# Side-chain changes in a nanobody against a ribonuclease P protein

The target is the protein component of ribonuclease P from Microbacteriaceae, part of the enzyme that trims the 5′ end of precursor tRNA. The site is a largely helical surface, which the binder, a nanobody, meets with its CDR2 and CDR3 loops.

Target sequence: MLARRNRLTTGEEYRSTVRRGRRFVGPHTVTYIRASDSSDARFGFIVAKNVGGAVVRNRVRRRLKAASYDLLPAVSGGLDVVVRALPGASSQPYGVLFDELSTSLRKGSVLA

Starting binder sequence: QVQLQESGGGLVQAGGSLRLSCTTSGLDINDATVSWFRQAPGEEREFVGAIIVRADLTDYADSVKGRFTISRDNAKNTFYLQMNSLKTEDTAVYYCAARRIGSGGGRDDPAYWGQGTQVTVSS

Predicted structure:
């Protein structure tokens, strides 16, 4: 699981990242990446009602958190990252969501 | 059942090179993170390096960066640790370890472990 130091915790952190971050669109996710004053990479997740019911949204959120956790050792510090799920994310295998996140981070030049 | 088996350990002089192998079975390597750890007598086990296979990303401990390289042979389900410019402080039992991506376990807490192979670096 993502440690507390690797999580965005406030609405302002989310809004700033979405508003001011670089945007990378995948088939089932949108990833926003912004430089931050922290030494760590920090992740936030947006899974809205257009993805599905509460059980479905919680599962998608957990999978995106897990993908971020798996990639974290290779991610540059000093970043805020927000990952938004799109409709259809719930029907994808974990590997597809992992691949989309890694591709977005690579396009952002933040994977080692 | 997942199995990991290390081989290739031995005695080598300082400044020399050695390649360790880790053969895997019972694991879809495309969905794995494979790691190398080492443990010297009386010390805690320490991380050496890992590969996230699906993303083809490697990471190394600072103490070995630039000297050690992880590679793989998918046809043989085998991972390698190439160790160059060996130092006496590299002497340890080396372990291959693995976890499935998405399983919730950390890089430092792999689910599966090999039995280890001894590397001894003499001066």
């Amino acid at each position: 699981m993502l440690a507390r130091r690797n999580r965005l915790t406030t609405g302002e952190e989310y809004r700033s990242t979405v508003r001011r971050g670089r945007r990378f669109v995948g088939p089932h996710t949108v990833t926003y990446i912004r430089a931050s004053d922290s030494s760590d990479a920090r992740f936030g997740f947006i899974v809205a009602k257009n993805v599905g019911g509460a059980v479905v949204r919680n599962r998608v959120r957990r999978r995106l958190k897990a993908a971020s956790y798996d990639l974290l050792p290779a991610v540059s510090g000093g970043l805020d990252v927000v990952v938004r799920a799109l409709p259809g994310a719930s029907s994808q295998p974990y590997g597809v969501l992992f691949d989309e996140l890694s591709t977005s981070l690579r396009k952002g030049s933040v994977l080692a | 059942q997942v199995q990991l088996q290390e081989s290739g350990g031995g005695l080598v002089q300082a400044g020399g090179s050695l390649r360790l192998s880790c053969t895997t079975s019972g694991l879809d390597i495309n969905d794995a993170t494979v790691s190398w750890f080492r443990q010297a007598p009386g010390e805690e086990r320490e991380f050496v390096g890992a590969i996230i296979v699906r993303a083809d990303l490697t990471d190394y401990a600072d103490s070995v960066k630039g000297r050690f390289t992880i590679s793989r042979d998918n046809a043989k389900n085998t991972f390698y640790l190439q160790m160059n410019s060996l130092k006496t402080e590299d002497t340890a039992v080396y372990y291959c370890a693995a976890r499935r991506i998405g399983s919730g376990g950390g890089r430092d807490d792999p689910a599966y472990w090999g039995q280890g192979t001894q590397v001894t670096v003499s001066s």

All structures and binding changes described here are computational predictions, not experimental observations. Residues are numbered sequentially along each chain, not by an antibody scheme. Each variant is compared with the parent sequence, the best design up to that point.

In the starting complex, binder CDR2 residues I52, R54 and A55 gather around target F98, while L57 lies against target A74 and L111. In CDR3, binder R99, I101 and G102 converge on target D70, and R107 rests on target P73.

## G102N + G106Q

Both changes replace CDR3 glycines. G102 hydrogen-bonds through its backbone to target D70, and G106 only grazes target Y69. Predicted affinity turns out higher, and the variant becomes the parent sequence.

N102 keeps the backbone bond and adds contact with target Y94, while Q106 stays peripheral. Binder D59 reaches target P73 and the R107 backbone bonds to target Y69, although binder I101 leaves target F98. Added packing or a less flexible loop may explain the gain, but neither change is tested alone.

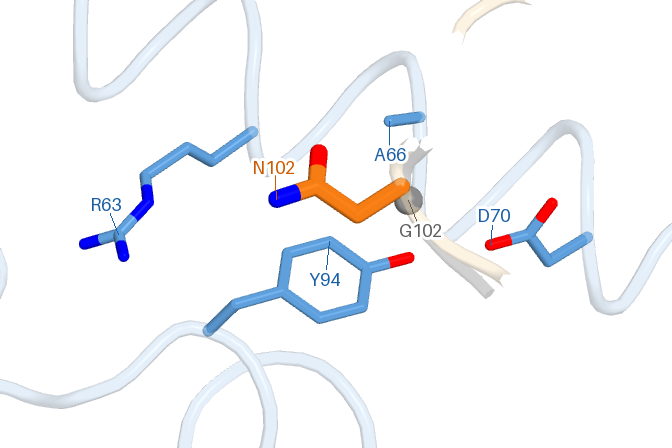
G102N beside target R63, A66, D70 and Y94, with the old side chain gray, the new one orange and target residues blue. In every panel, a dashed line is a polar contact in that particular model; the discussion ignores those that don't recur across predictions.

## I52V

In the parent sequence, CDR2 residue I52 lightly touches target D70, L71, A74 and F98. The I52V variant loses affinity in the model and is set aside.

Valine, one carbon smaller, brushes only D70 and F98. It probably fills this space less well, despite new contacts between binder R107 and target Y69.

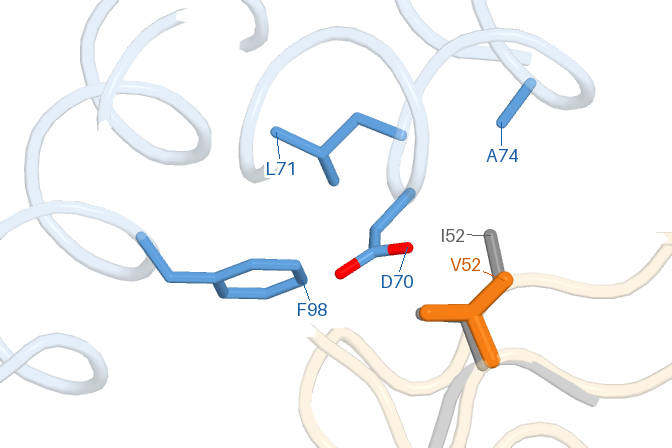
I52V with target D70, L71, A74 and F98.

## R54K

R54 in CDR2 lies along target G95, F98 and D99 and forms a salt bridge with D99. By the calculation, R54K appears to compromise binding severely, and it is dropped.

No reliable pose emerges. Lysine retains the positive charge, which suggests that arginine's reach and its flat, hydrogen-bonding guanidinium group also matter.

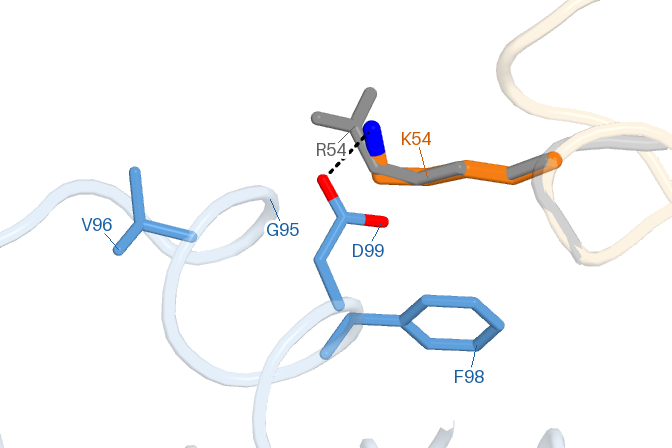
R54K with target G95, V96, F98 and D99.

## R54Q + R99E

Binder R54 pairs with target D99, and binder R99, in CDR3, pairs with target D70. If both changes are introduced, binding is expected to weaken sharply, so the parent sequence stands.

The model cannot place this variant with confidence. Glutamine removes one charge pair and glutamate would set like charges together at the other, so either could be responsible.

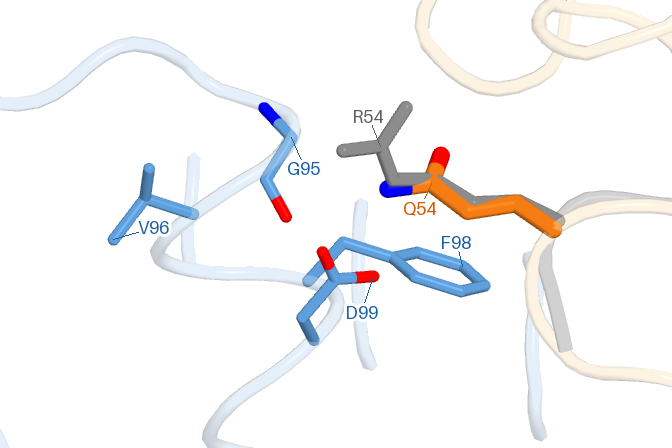
R54Q overlaid on the earlier design's pose, with target G95, V96, F98 and D99.

## L57G + I101F

L57 in CDR2 contacts target A74 and L111, and I101 in CDR3 contacts target D70 and Y94. The binding prediction is much weaker than for the parent sequence, which is retained.

The binding geometry becomes uncertain. Glycine removes a nonpolar side chain while phenylalanine may crowd the other loop, and these effects cannot be separated.

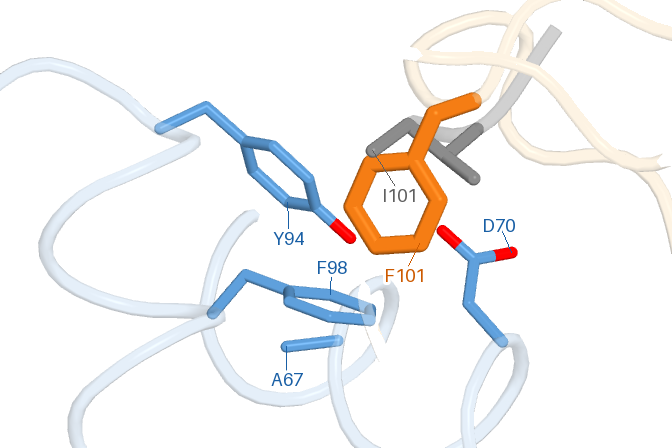
I101F overlaid on the earlier design's pose, with target A67, D70, Y94 and F98.

## L57N + N102Y

Binder L57 rests on target A74 and L111, while N102 bonds to target D70 and touches Y94. Computed affinity turns out far lower, and neither change is kept.

N57 loses L111 but bonds to the backbone of target A112. Y102 keeps the earlier contacts and extends to target R63 and A66. A polar amide on a nonpolar patch, or excess bulk at 102, may outweigh these additions.

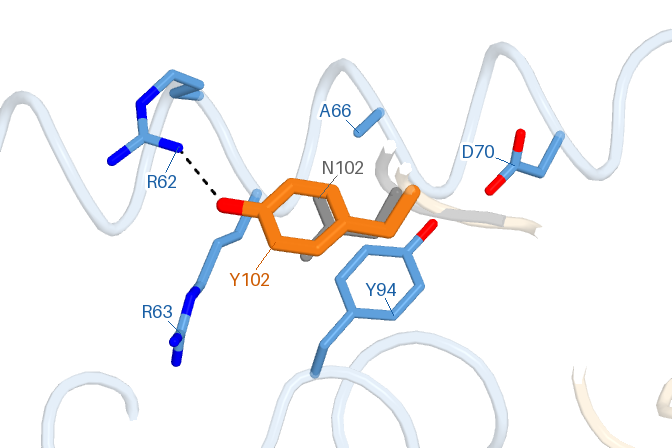
N102Y with target R62, R63, A66, D70 and Y94.

## I101V + N102G

These neighboring CDR3 residues both contact target D70 and Y94. The variant is predicted to lose much of its affinity and is discarded.

V101 retains both partners. G102 keeps the backbone bond to D70 but no longer covers Y94. Shrinking both side chains plausibly leaves the loop more mobile and less closely fitted.

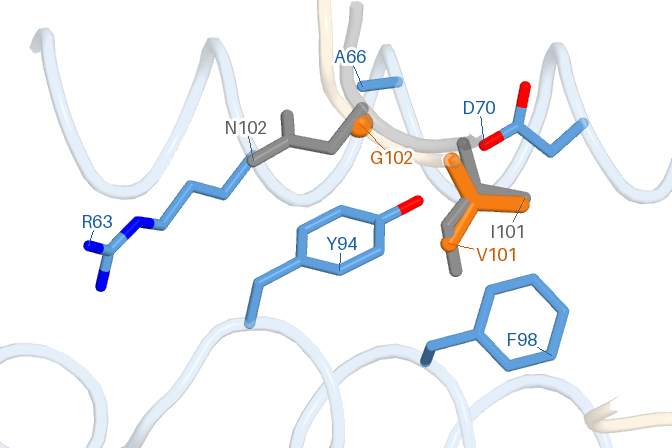
I101V + N102G with target R63, A66, D70, Y94 and F98.

## N102E

Binder N102 sits against target Y94, its backbone bonded to target D70. In the model, N102E appears to impair binding, so asparagine stays.

Glutamate preserves both interactions and adds a salt bridge to target R63. The contacts do not explain the loss, though placing a negative charge near D70 and partly stripping it of water may cost more than the bridge returns.

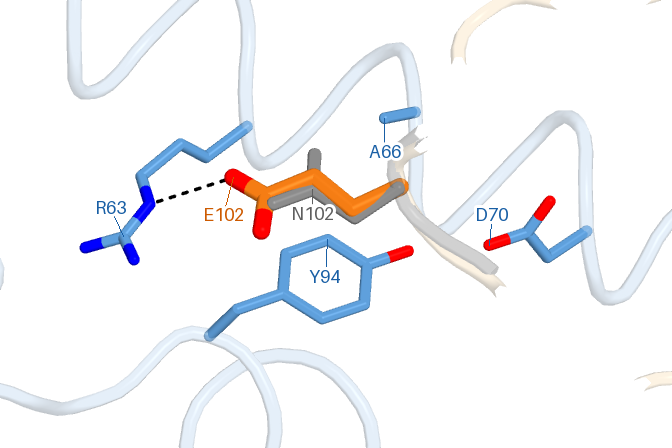
N102E with target R63, A66, D70 and Y94.

## I101L

Binder I101 lies against target D70 and Y94. With leucine in its place, binding is expected to improve, and I101L enters the parent sequence.

L101 keeps D70 and exchanges Y94 for target F98. The two side chains are isomers, so the benefit probably comes from shape. Binder R107 also gains contacts with target Y69, but the same gains accompany the unfavorable I52V change.

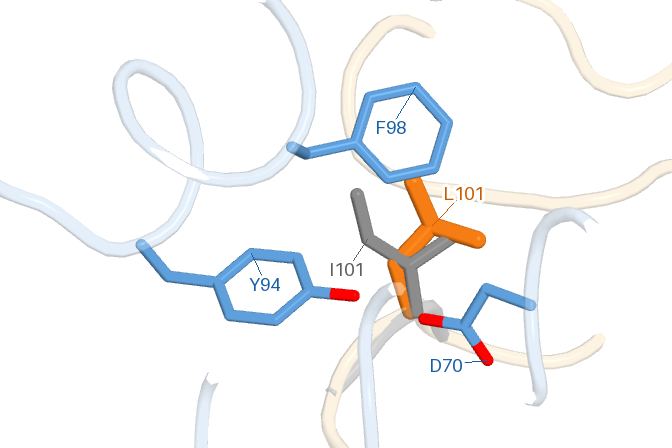
I101L with target D70, Y94 and F98.

## I52G + R99L

Binder I52 now contacts target F98, while binder R99 lies on target Y69 and forms its salt bridge with D70. The prediction is for greatly weakened binding, and the parent sequence is unchanged.

The model finds no dependable arrangement for the complex. Loss of nonpolar packing, loss of the charge pair, or both could account for this.

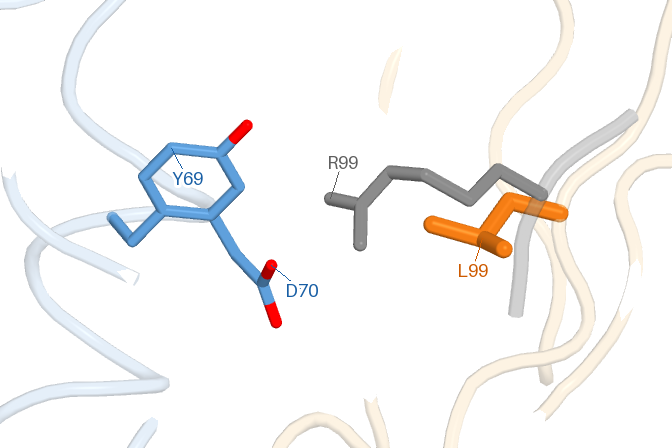
R99L overlaid on the earlier design's pose, with target Y69 and D70.

## Q106L

Binder Q106 in CDR3 makes only marginal contact with target Y69. Modelled affinity after Q106L turns out lower, and glutamine is retained.

Leucine settles on target P73, and binder D108 bonds to target Y69. However, binder R107 loses its hydrogen bonds to Y69 and L101 leaves target F98. The new nonpolar contact seems to draw the loop out of a better arrangement.

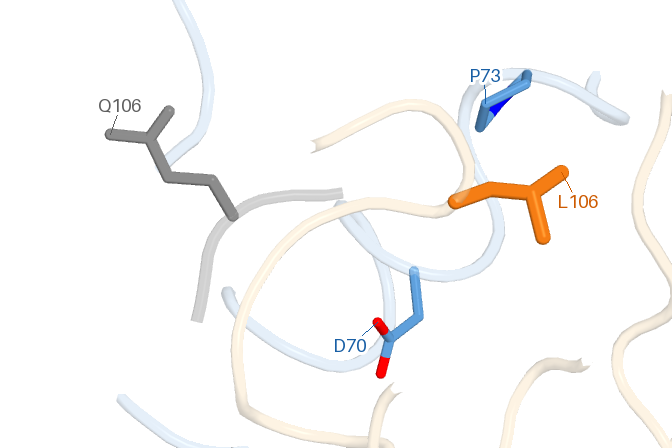
Q106L, with the old binder overlaid on the new pose, near target D70 and P73.

## L101H

Binder L101 contacts target D70 and F98. The L101H variant loses predicted affinity and is not carried forward.

Histidine keeps both partners and adds target Y94, while binder I52 gains target L71. The contacts alone do not explain the decline, but a flat, polar ring may suit this partly buried space less well than leucine.

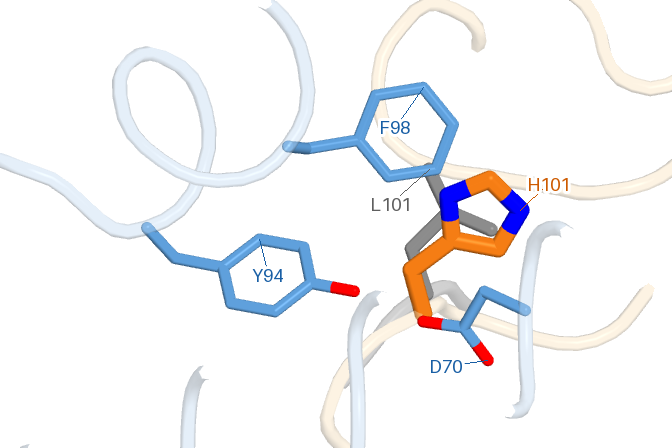
L101H with target D70, Y94 and F98.

## A55L + L57F

In CDR2, A55 touches target F98 and bonds through its backbone to target R106, while L57 contacts target A74 and L111. Computationally, the pair appears to boost binding, and both changes join the parent sequence.

L55 gives up the hydrogen bond but spans target L71 and F98. F57 covers target P73, A74 and A112, and binder I52 replaces D59 against P73. Together, the larger side chains probably bury this nonpolar patch more completely.

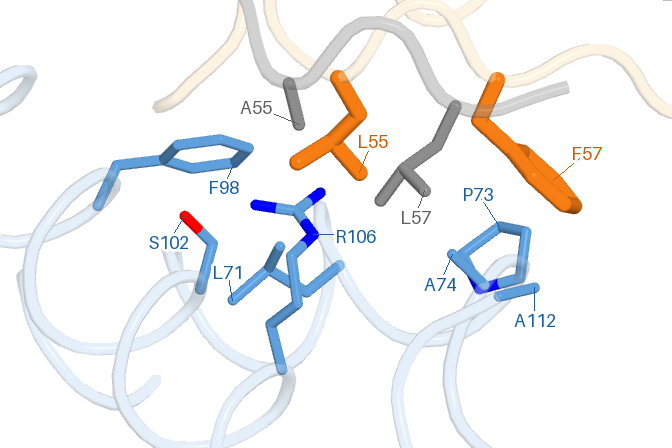
A55L + L57F with target L71, P73, A74, F98, S102, R106 and A112.

## R54H + R99G

Binder R54 still forms a salt bridge with target D99, and binder R99 with target D70, each also lying against neighboring residues. If these changes are made, binding is predicted to weaken greatly, so both arginines remain.

No trustworthy pose results. Histidine is shorter and mostly uncharged, and glycine has no side chain, so both bridges are probably lost.

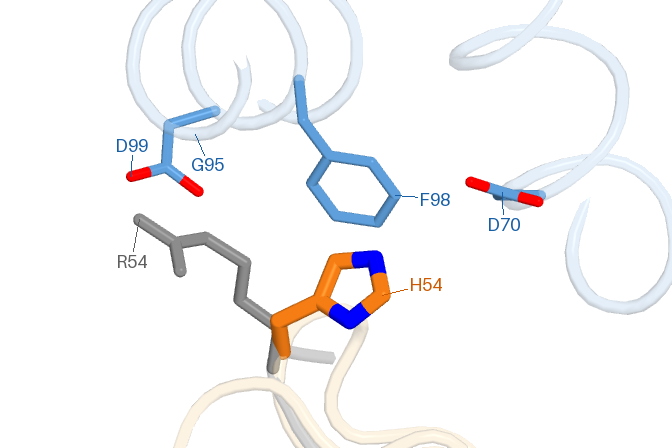
R54H overlaid on the earlier design's pose, with target D70, G95, F98 and D99.

## F57L

Binder F57 covers target P73, A74 and A112, and this change restores the original leucine while keeping L55. Predicted binding is far weaker than for the parent sequence, and phenylalanine stays.

L57 contacts target L111 and A112 instead. Binder I52 leaves target P73, and L55 shifts from target L71 to S102. The ring therefore matters when L55 is present, probably by seating the whole loop. Whether L55 helps by itself is not established.

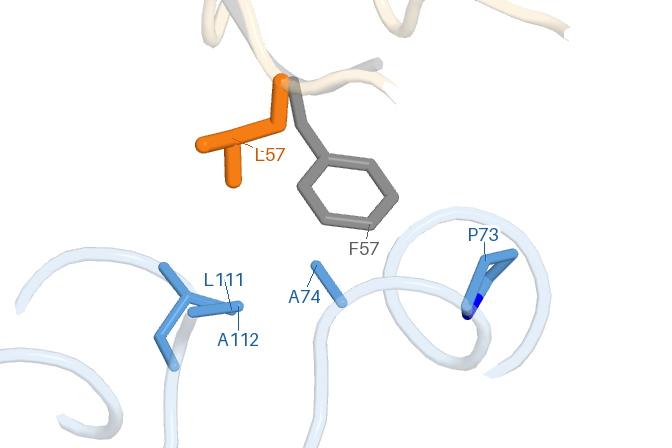
F57L with target P73, A74, L111 and A112.

## G105K + R107L

In CDR3, G105 merely skims target Y69, whereas R107 hydrogen-bonds with Y69 and lies against both it and target P73. Computed affinity turns out lower, and the variant is set aside.

K105 only brushes target Y69 and D70, and L107 retains just P73. Binder R99 also leaves Y69, although Q106 moves onto it. The lost hydrogen bonds are a plausible cause, but G105K may contribute.

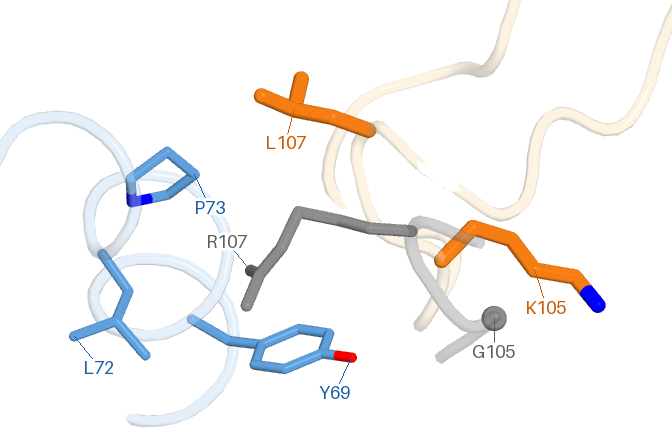
G105K + R107L with target Y69, L72 and P73.

## L101Y + G104R

Binder L101 contacts target D70 and F98, and G104, further along CDR3, grazes target M1. The variant loses affinity in the prediction, leaving the parent sequence in place.

Y101 adds target Y94, while R104 finds no consistent partner. As with histidine, a ring at 101 may fit less well despite its wider reach, though replacing the glycine could also strain the loop.

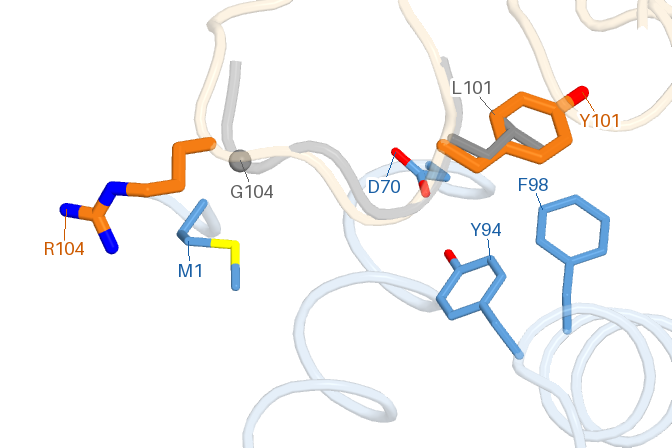
L101Y + G104R with target M1, D70, Y94 and F98.

## L55V + L101W

Binder L55 lies on target L71 and F98, and L101 on target D70 and F98. In the model, the pair appears to compromise binding heavily, and both leucines are kept.

Each position retains its partners and W101 adds target Y94, but binder R107 loses its backbone bond to target Y69 and its packing against Y69 and P73. Tryptophan may displace CDR3, or valine may underfill its space.

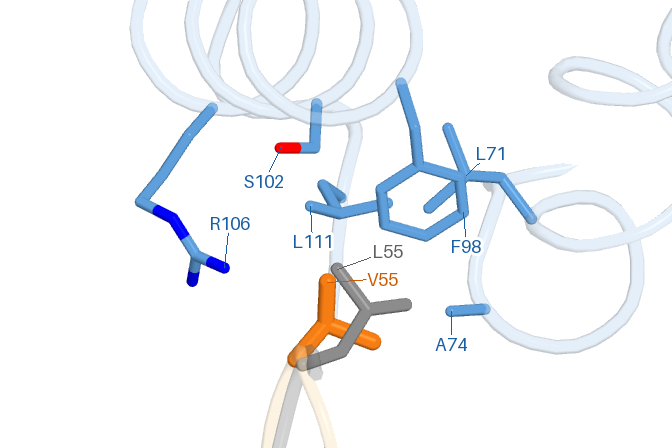
L55V with target L71, A74, F98, S102, R106 and L111.

## The final design

The best design carries A55L + L57F + I101L + G102N + G106Q. Its predicted binding is far stronger than that of the starting design, and its interface is modelled with confidence.

Final binder sequence: QVQLQESGGGLVQAGGSLRLSCTTSGLDINDATVSWFRQAPGEEREFVGAIIVRLDFTDYADSVKGRFTISRDNAKNTFYLQMNSLKTEDTAVYYCAARRLNSGGQRDDPAYWGQGTQVTVSS

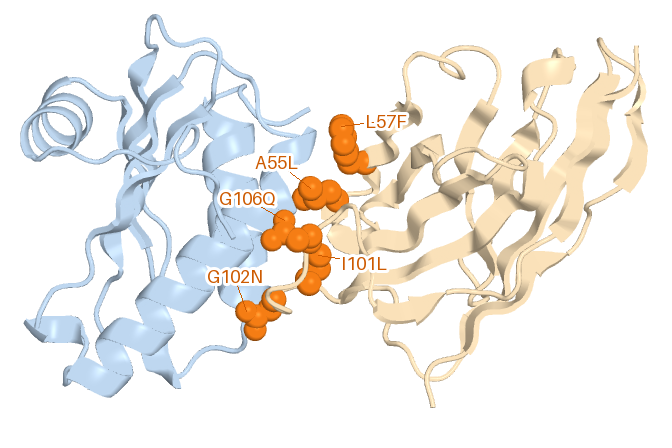
The final complex, with the target pale blue, the binder pale orange and side chains that differ from the start as orange spheres.

## What this target wants from a binder

The predictions favor arginine at binder positions 54 and 99, paired with target D99 and D70, respectively. Even lysine is a poor substitute at 54. The evidence for 99 is less direct, because it is only changed together with another position.

Nonpolar side chains carry the surface between and beside these charge pairs. The favored CDR2 has I52 against target P73, L55 across target L71 and F98, and F57 over target P73, A74 and A112. Every variant with a smaller residue than its parent at one of these positions fares worse.

In CDR3, the predictions favor leucine at 101, against target D70 and F98, and neutral asparagine at 102, against target Y94 with its backbone bonded to D70. Binder Q106 and R107 both hydrogen-bond to target Y69 in the final model. The changes to avoid are glutamate at 102, leucine at 106 and, on less direct evidence, leucine at 107. No variant with a ring at 101 improves on its parent, and an extra contact or salt bridge does not by itself raise predicted affinity.